Researcher: What is the target, and where does the binder sit?

Modeller: It is an arsenite-transporting ATPase, or possibly one domain of it. The site is mostly helical, mixing nonpolar and charged side chains.

Researcher: The target sequence is: MLTDLARSRRVLFIGGKGGVGKTTVAAATALAAANAGRRVLLVSTDPAHNLGHLWGREVGAQARRLAPNLDGLELDPEQTINAHLQEVGAALRRLMPEHLAGEVDKHMALSRETPGMHEAALLERIAELVEHGLDAPGSGGHDLLVFDTAPSGHTARLMALPELMSAWVDGMLHRQARSRHFGEVLRNLGRDDSVGEQILGGHGERHAARESEGETRDDRIRSLLHRRRHRFEHLREVLADGERTAFVIVLTAERLPVLETIELHGQLVRAGVSVGGLVVNKRSPDDAGEFLAARARIEAGHLNELRTALPDLPLLQLPLLPGEPVGHEALEAFAARLMPCE

The starting three-helix minibinder is: FDEELEKFLKEVEKLFKYILKSLGVSENSKLYKIAKQLLDEFKKMVRELVEFRKKQAKEFGLSPETFSKEVTEDLQVYRALFILALFEIMAA

Here is the predicted structure of the unmutated complex.
Amino acid sequence: MLTDLARSRRVLFIGGKGGVGKTTVAAATALAAANAGRRVLLVSTDPAHNLGHLWGREVGAQARRLAPNLDGLELDPEQTINAHLQEVGAALRRLMPEHLAGEVDKHMALSRETPGMHEAALLERIAELVEHGLDAPGSGGHDLLVFDTAPSGHTARLMALPELMSAWVDGMLHRQARSRHFGEVLRNLGRDDSVGEQILGGHGERHAARESEGETRDDRIRSLLHRRRHRFEHLREVLADGERTAFVIVLTAERLPVLETIELHGQLVRAGVSVGGLVVNKRSPDDAGEFLAARARIEAGHLNELRTALPDLPLLQLPLLPGEPVGHEALEAFAARLMPCE
Amino acid sequence: FDEELEKFLKEVEKLFKYILKSLGVSENSKLYKIAKQLLDEFKKMVRELVEFRKKQAKEFGLSPETFSKEVTEDLQVYRALFILALFEIMAA
Repeated sequence: MLTDLARSRRVLFIGGKGGVGKTTVAAATALAAANAGRRVLLVSTDPAHNLGHLWGREVGAQARRLAPNLDGLELDPEQTINAHLQEVGAALRRLMPEHLAGEVDKHMALSRETPGMHEAALLERIAELVEHGLDAPGSGGHDLLVFDTAPSGHTARLMALPELMSAWVDGMLHRQARSRHFGEVLRNLGRDDSVGEQILGGHGERHAARESEGETRDDRIRSLLHRRRHRFEHLREVLADGERTAFVIVLTAERLPVLETIELHGQLVRAGVSVGGLVVNKRSPDDAGEFLAARARIEAGHLNELRTALPDLPLLQLPLLPGEPVGHEALEAFAARLMPCE
Repeated sequence: FDEELEKFLKEVEKLFKYILKSLGVSENSKLYKIAKQLLDEFKKMVRELVEFRKKQAKEFGLSPETFSKEVTEDLQVYRALFILALFEIMAA
């Protein structure tokens, strides 16, 4: 299941609640696809920068080669929003009286702590990476994007956001266009005097310069709104296209993870996101002593509940390992286990 | 939930006014008028979203607790996106 998705899709989201090993599953999936010849970008959204832990070296906000055909990138929502707000704050300080610089800095600091801000920053970066990674086949980009997504339920539910955000931006754009049009009508009514100015230069230059500056700011606002609209519309289209995109839910075979997975699946279905399958990680062996055999039996009960609730989804089981796979060789060995053993 | 929605929208409007007043943006300025349009369209969008989510909750049989939790979490993200758009417009 997982290797088939990695061969056929352009975008994979590896999601689930924390502590289930989704970063390791995402890394192994990306490595398996890269070994099969696809150019893969693996994107981790975990604030702890788990790719660096897995490969034993620094992986930052810039794409780094991790293995043949495999690049890695870490998104830190905190760093992303801090950098963005620093740029916005600097621009605001240039436009505001100097005595308000402290107030600008205060608002930037408060915005960083606003509930939902990290999710907003994460959503926008995911949308940007999908836009650039998929819009230019043959441009030297990647064949597959694999996201280890931290905010699972919010990302899924926000799928309705792009359509409503587009309506919001369109309302703004039409109102601004209507204001410009009205201003153009007024200028045209007085045009008899201004036509000669344009030809003669001096007066026309001053008039054109003032209109150009006002239209330039209005154009910048429209461009910003169009970029946001396009970025979210594109993300929605990609996520809704089950031939390009699959969401894979990773869990452990325990009561709470199973219930959370059923809830997350419901959120994804309501959002129109294609769920490609389930990965039950850290399965206890039944031949390594009575303690683990007892755990394996309990886990089997929870798996039955999961299969009863979600009978149409492919399910891959992965074994509990003595230690976390760290380093290229250990990840290669773990990637070999992605073959189904249902 | 309607009461929670109206409280949310009232708080967003208070935040909007606080930001513009503290940054010295006059209610008569072109910038204020553009920012006010952004706020008004945001409020319209949020009301449409909540109506869509009520329909979805009925269609899928969601409990009132699940509906309230999901919409509340999502509104926080929408508010964050509004704040970002507001500052970006002011900085343009």

Modeller: All structures and binding changes here are computed, not measured. Edits are to the binder, and the residues they touch are the target's. Each mutant is compared with the baseline, the best design so far.

Researcher: Take leucine 62 to isoleucine and phenylalanine 87 to methionine. Leu62 touches Arg270; Phe87 touches Leu92, His107 and Met108. Could this loosen the grip?

Modeller: No, the predicted grip holds, and the baseline stays. Ile62 keeps Arg270 and Met87 loses only Leu92, so similar nonpolar side chains seem tolerated.

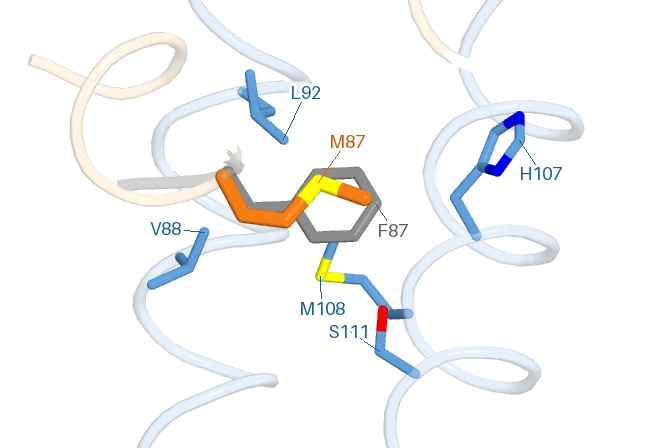
Phenylalanine 87 to methionine near Leu92, His107 and Met108, with the old side chain gray, the new orange and target residues blue. The close-ups each come from a single predicted structure, whose polar contacts are dashed; a bond that most other predictions lack is treated as absent in the text.

Researcher: Do phenylalanine 52 to aspartate and tyrosine 78 to tryptophan improve binding? Phe52 has no steady contact; Tyr78 lies against Leu158 and Leu161.

Modeller: No, they are predicted to be roughly neutral and aren't kept. Asp52 has no steady partner either, and Trp78 shifts to Met165, apparently trading one nonpolar contact for another.

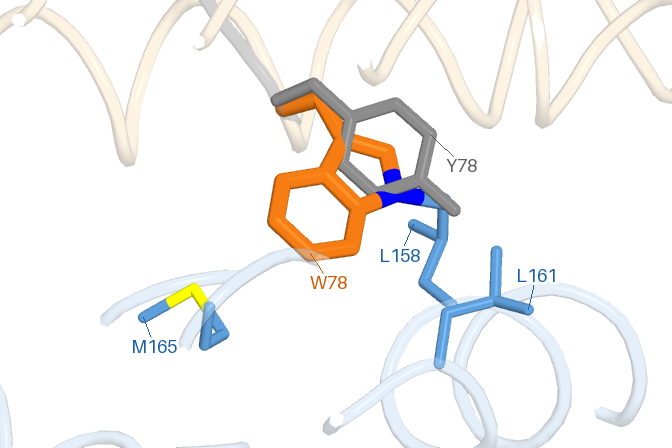
Tyrosine 78 to tryptophan, with Leu158, Leu161 and Met165.

Researcher: Imagine isoleucine 34 to valine, leucine 84 to glutamate and phenylalanine 87 to isoleucine. Ile34 grazes Met172, Gln176 and Ile221, Leu84 touches Ile81 and Met117, and Phe87 is as before. How would affinity compare?

Modeller: Predicted affinity is far lower. Glu84 bonds to His84 and Arg228 but gives up nonpolar packing and approaches Glu124, a probable repulsion. Ile87 loses His107 and Met108, and Val34 grazes only Gln176. Any of these could contribute.

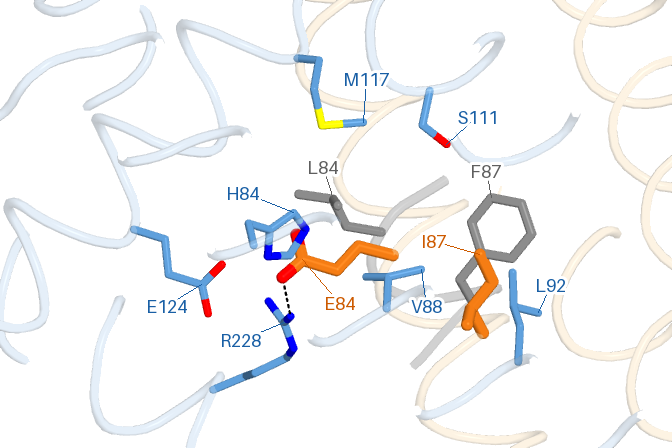
Leucine 84 to glutamate and phenylalanine 87 to isoleucine, with His84, Leu92, Glu124 and Arg228.

Researcher: Could leucine 31 to alanine and glutamate 73 to lysine cost some grip? Leu31 brushes Arg217; Glu73 hydrogen-bonds to His154 and forms a salt bridge with Arg157.

Modeller: Yes, the modelled grip loosens. Ala31 has no steady contact, and Lys73 only grazes His154. A positive charge probably suits Arg157's surroundings poorly.

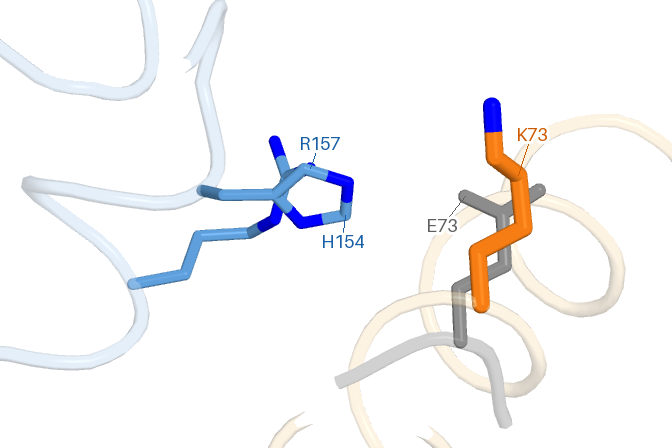
Glutamate 73 to lysine, with His154 and Arg157.

Researcher: Do leucine 81 to phenylalanine, alanine 85 to methionine and methionine 90 to leucine improve binding? Leu81 touches Ala120 and Met165, Ala85 grazes Trp168, and Met90 makes a backbone hydrogen bond with Arg217.

Modeller: Yes, predicted binding improves, and this mutant becomes the baseline. Phe81 also reaches Leu123, Leu161 and Phe232, Met85 rests against Trp168, Leu224 and Arg228, and Leu90 keeps the backbone bond. Together, the larger side chains probably fill spare space.

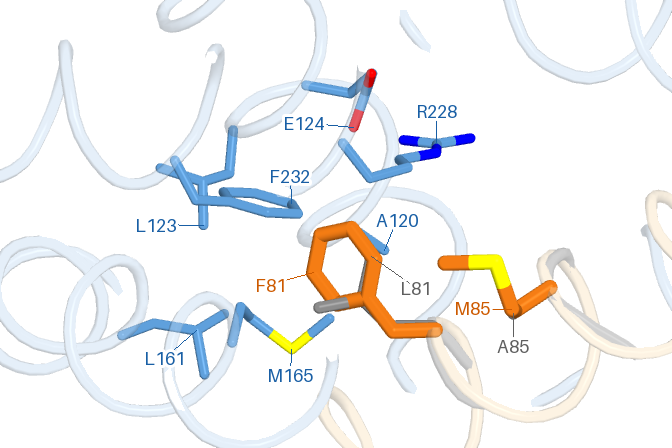
Leucine 81 to phenylalanine and alanine 85 to methionine, with Leu123, Arg228 and Phe232.

Researcher: Suppose we make glutamate 41 to alanine and phenylalanine 42 to tryptophan. Glu41 touches Gly171 and Met172 and pairs with Arg175; Phe42 touches Trp168. How would affinity compare?

Modeller: Computed affinity is comparable, so the baseline stays. Trp42 keeps Trp168, while Ala41 loses the salt bridge, which may therefore matter little.

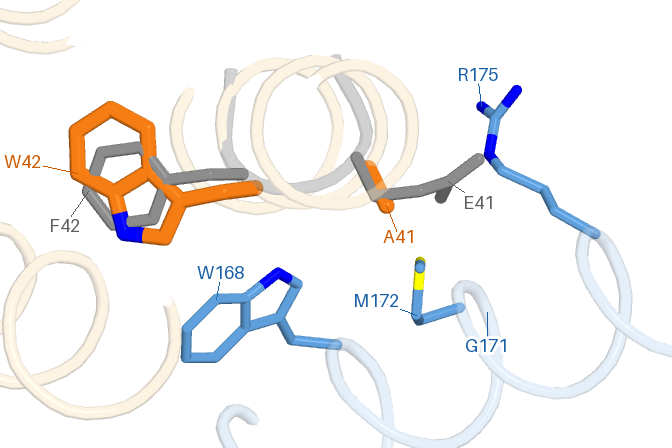
Glutamate 41 to alanine and phenylalanine 42 to tryptophan, with Trp168 and Arg175.

Researcher: Could serine 22 to arginine and leucine 38 to tryptophan weaken the grip? Ser22 hydrogen-bonds to His107. Leu38 touches Trp168 and Met172, with a backbone hydrogen bond to Trp168.

Modeller: Yes, the predicted grip loosens greatly. Both hydrogen bonds go, as does the salt bridge from the binder's Lys30 to Asp218. Arg22 pairs with Glu103 but sits near positive Lys106. Trp38 keeps its neighbours, though its bulk may crowd them.

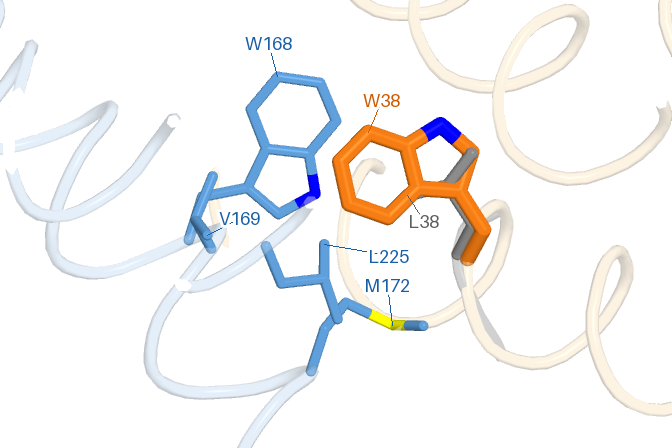
Leucine 38 to tryptophan, with Trp168 and Met172.

Researcher: Do lysine 69 to glycine and leucine 84 to tryptophan improve binding? Lys69 has no steady contact, and Leu84 touches Ile81 and Met117.

Modeller: No, the prediction is roughly neutral, and neither is kept. Gly69 also lacks a partner. Trp84 keeps Met117, adds Ala121 and hydrogen-bonds to His84. Possibly offsetting that, the binder's Glu88 loses its bond to His84, and Met85 leaves Leu224 and Arg228.

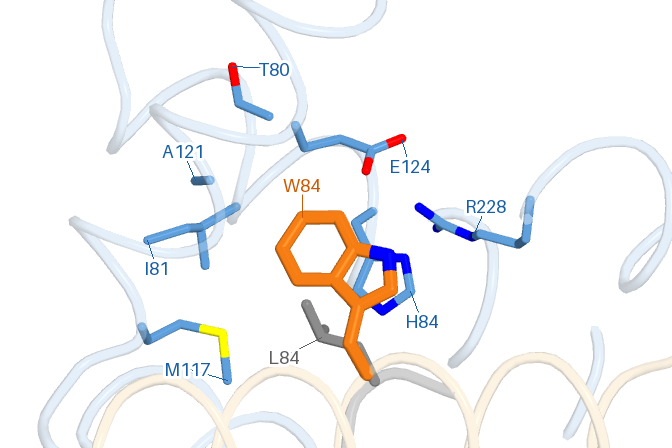
Leucine 84 to tryptophan, with His84, Met117 and Ala121.

Researcher: Imagine phenylalanine 81 to methionine, isoleucine 83 to leucine and leucine 90 to methionine. Phe81 fills its nonpolar pocket, Ile83 touches Thr114, and Leu90 bonds to Arg217. How would affinity compare?

Modeller: Predicted affinity is about unchanged, as is the baseline. Met81 keeps Ala120, Met165 and Phe232, suggesting the pocket needs no ring. Leu83 only brushes Thr114, and Met90 retains the backbone bond.

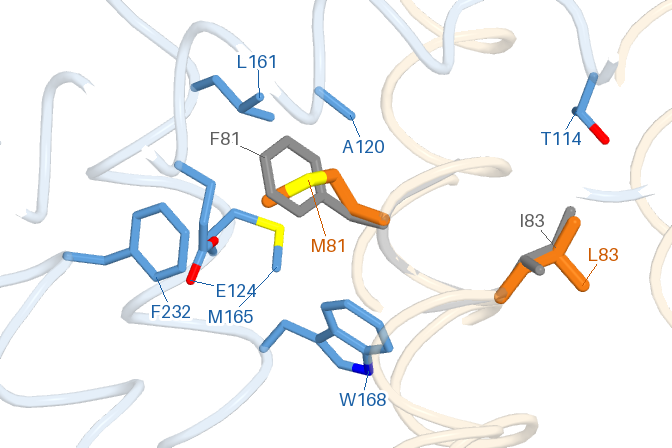
Phenylalanine 81 to methionine and isoleucine 83 to leucine, with Thr114, Met165 and Phe232.

Researcher: Could glutamine 37 to arginine and glutamate 41 to glutamine cost some grip? Both touch Met172 and Arg175, Glu41 with its salt bridge.

Modeller: No, the modelled grip stays as before, and we keep the baseline. Arg37 touches Met172 and Ile199, and Gln41 only Gly171. Again the Arg175 bridge looks dispensable.

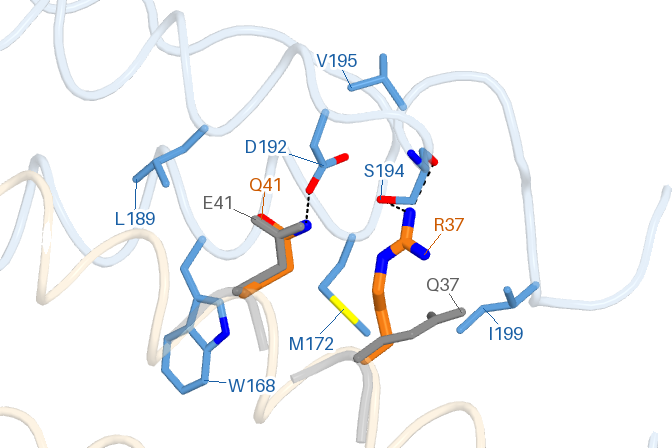
Glutamine 37 to arginine and glutamate 41 to glutamine, with Met172 and Ile199.

Researcher: Do leucine 49 to histidine and tyrosine 78 to leucine improve binding? Both touch Leu164, and Tyr78 also touches Leu161.

Modeller: Yes, binding is predicted to improve, making this the baseline. Both keep their partners, and the binder's Asp74 gains Leu161, but Glu73 loses its bridge to Arg157. The contacts don't clearly explain the gain.

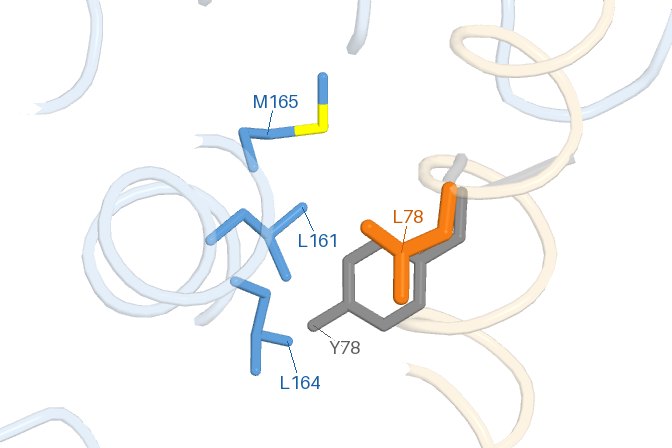
Tyrosine 78 to leucine, with Leu161 and Leu164.

Researcher: Picture glutamate 70 to phenylalanine and leucine 78 to phenylalanine. Glu70 touches Arg157 and pairs with Arg270; Leu78 lies on Leu161 and Leu164. How would affinity compare?

Modeller: Computed affinity is lower. Phe78 keeps both leucines, while Phe70 leaves the arginines for Gln267. Losing that acid is a plausible cause, although the binder's Glu73 regains Arg157.

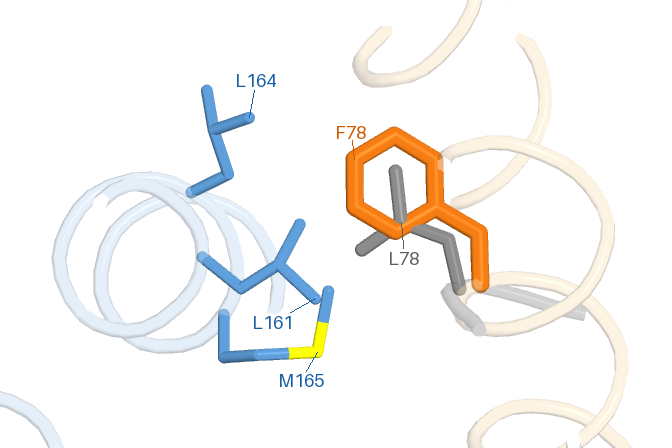
Leucine 78 to phenylalanine, with Leu161 and Leu164.

Researcher: Could serine 22 to phenylalanine, methionine 85 to glutamate and alanine 91 to methionine loosen the grip? Ser22 bonds to His107, Met85 touches Trp168 and Arg228, and Ala91 touches Leu92.

Modeller: Yes, the predicted grip is far weaker. Phe22 spreads over Met96, Glu103 and Val104 but loses the hydrogen bond, and neighbouring binder contacts shift. Glu85 pairs with Arg228, yet its charge may be costly against Trp168. Met91 moves to Val88. The blame can't be divided.

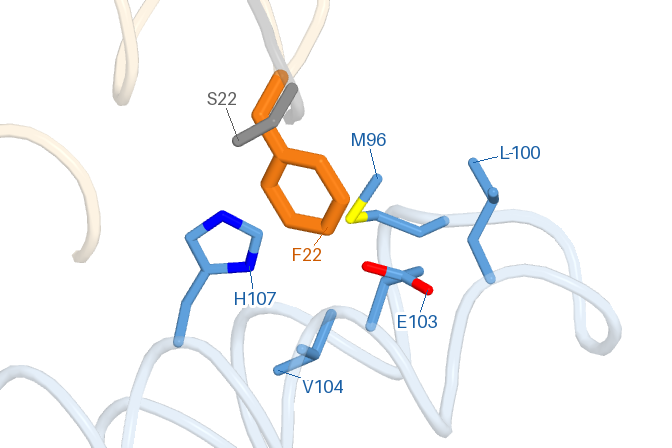
Serine 22 to phenylalanine, with Met96, Glu103, Val104 and His107.

Researcher: Do isoleucine 34 to aspartate, glutamine 56 to leucine and isoleucine 89 to arginine improve binding? Both isoleucines touch Ile221; Gln56 hydrogen-bonds to Arg270's backbone.

Modeller: No, predicted binding is far worse, and the pose is too uncertain to assign contacts. Charges around nonpolar Ile221 could be responsible, as could leucine's inability to make that hydrogen bond.

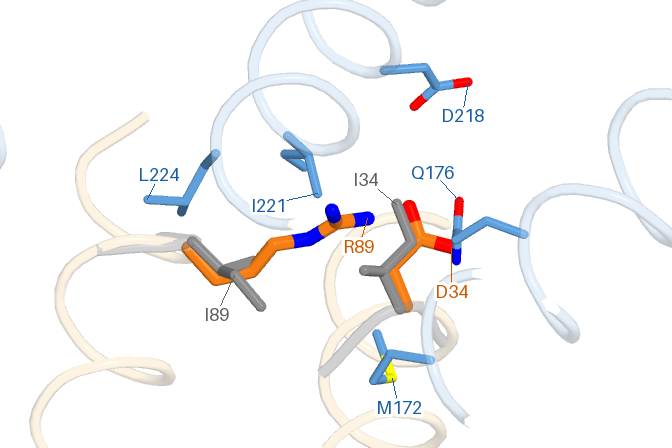
Isoleucine 89 to arginine and isoleucine 34 to aspartate, overlaid on the baseline pose near Ile221.

Researcher: Which design comes out best?

Modeller: The one carrying His49, Leu78, Phe81, Met85 and Leu90, whose interface is confidently modelled and predicted to bind better than the start.

Its sequence is: FDEELEKFLKEVEKLFKYILKSLGVSENSKLYKIAKQLLDEFKKMVREHVEFRKKQAKEFGLSPETFSKEVTEDLQVLRAFFILMLFEILAA

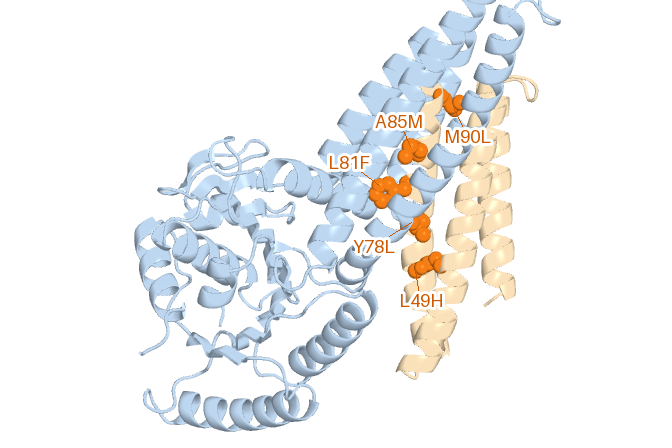
The final complex, with the target pale blue, the binder pale orange and changed side chains as orange spheres.

Researcher: What does this target want from a binder?

Modeller: The predictions favor a nonpolar centre: leucine at binder position 78 against Leu161 and Leu164, phenylalanine or methionine at 81 reaching Phe232, and Leu38 and Met85 against Trp168. Positions 84 and 87 suit sizeable nonpolar side chains, and isoleucines at 34 and 89 cover Ile221. Around that, they favor small, polar Ser22 at His107, Gln56 at Arg270, and acids at 70 and 73 facing the arginines and His154, while position 41 is tolerant.

They disfavor charges at 34, 84, 85 and 89, and bulk at 22 and 38, even when a new salt bridge forms. Because every mutant combines edits, these individual preferences remain inferences.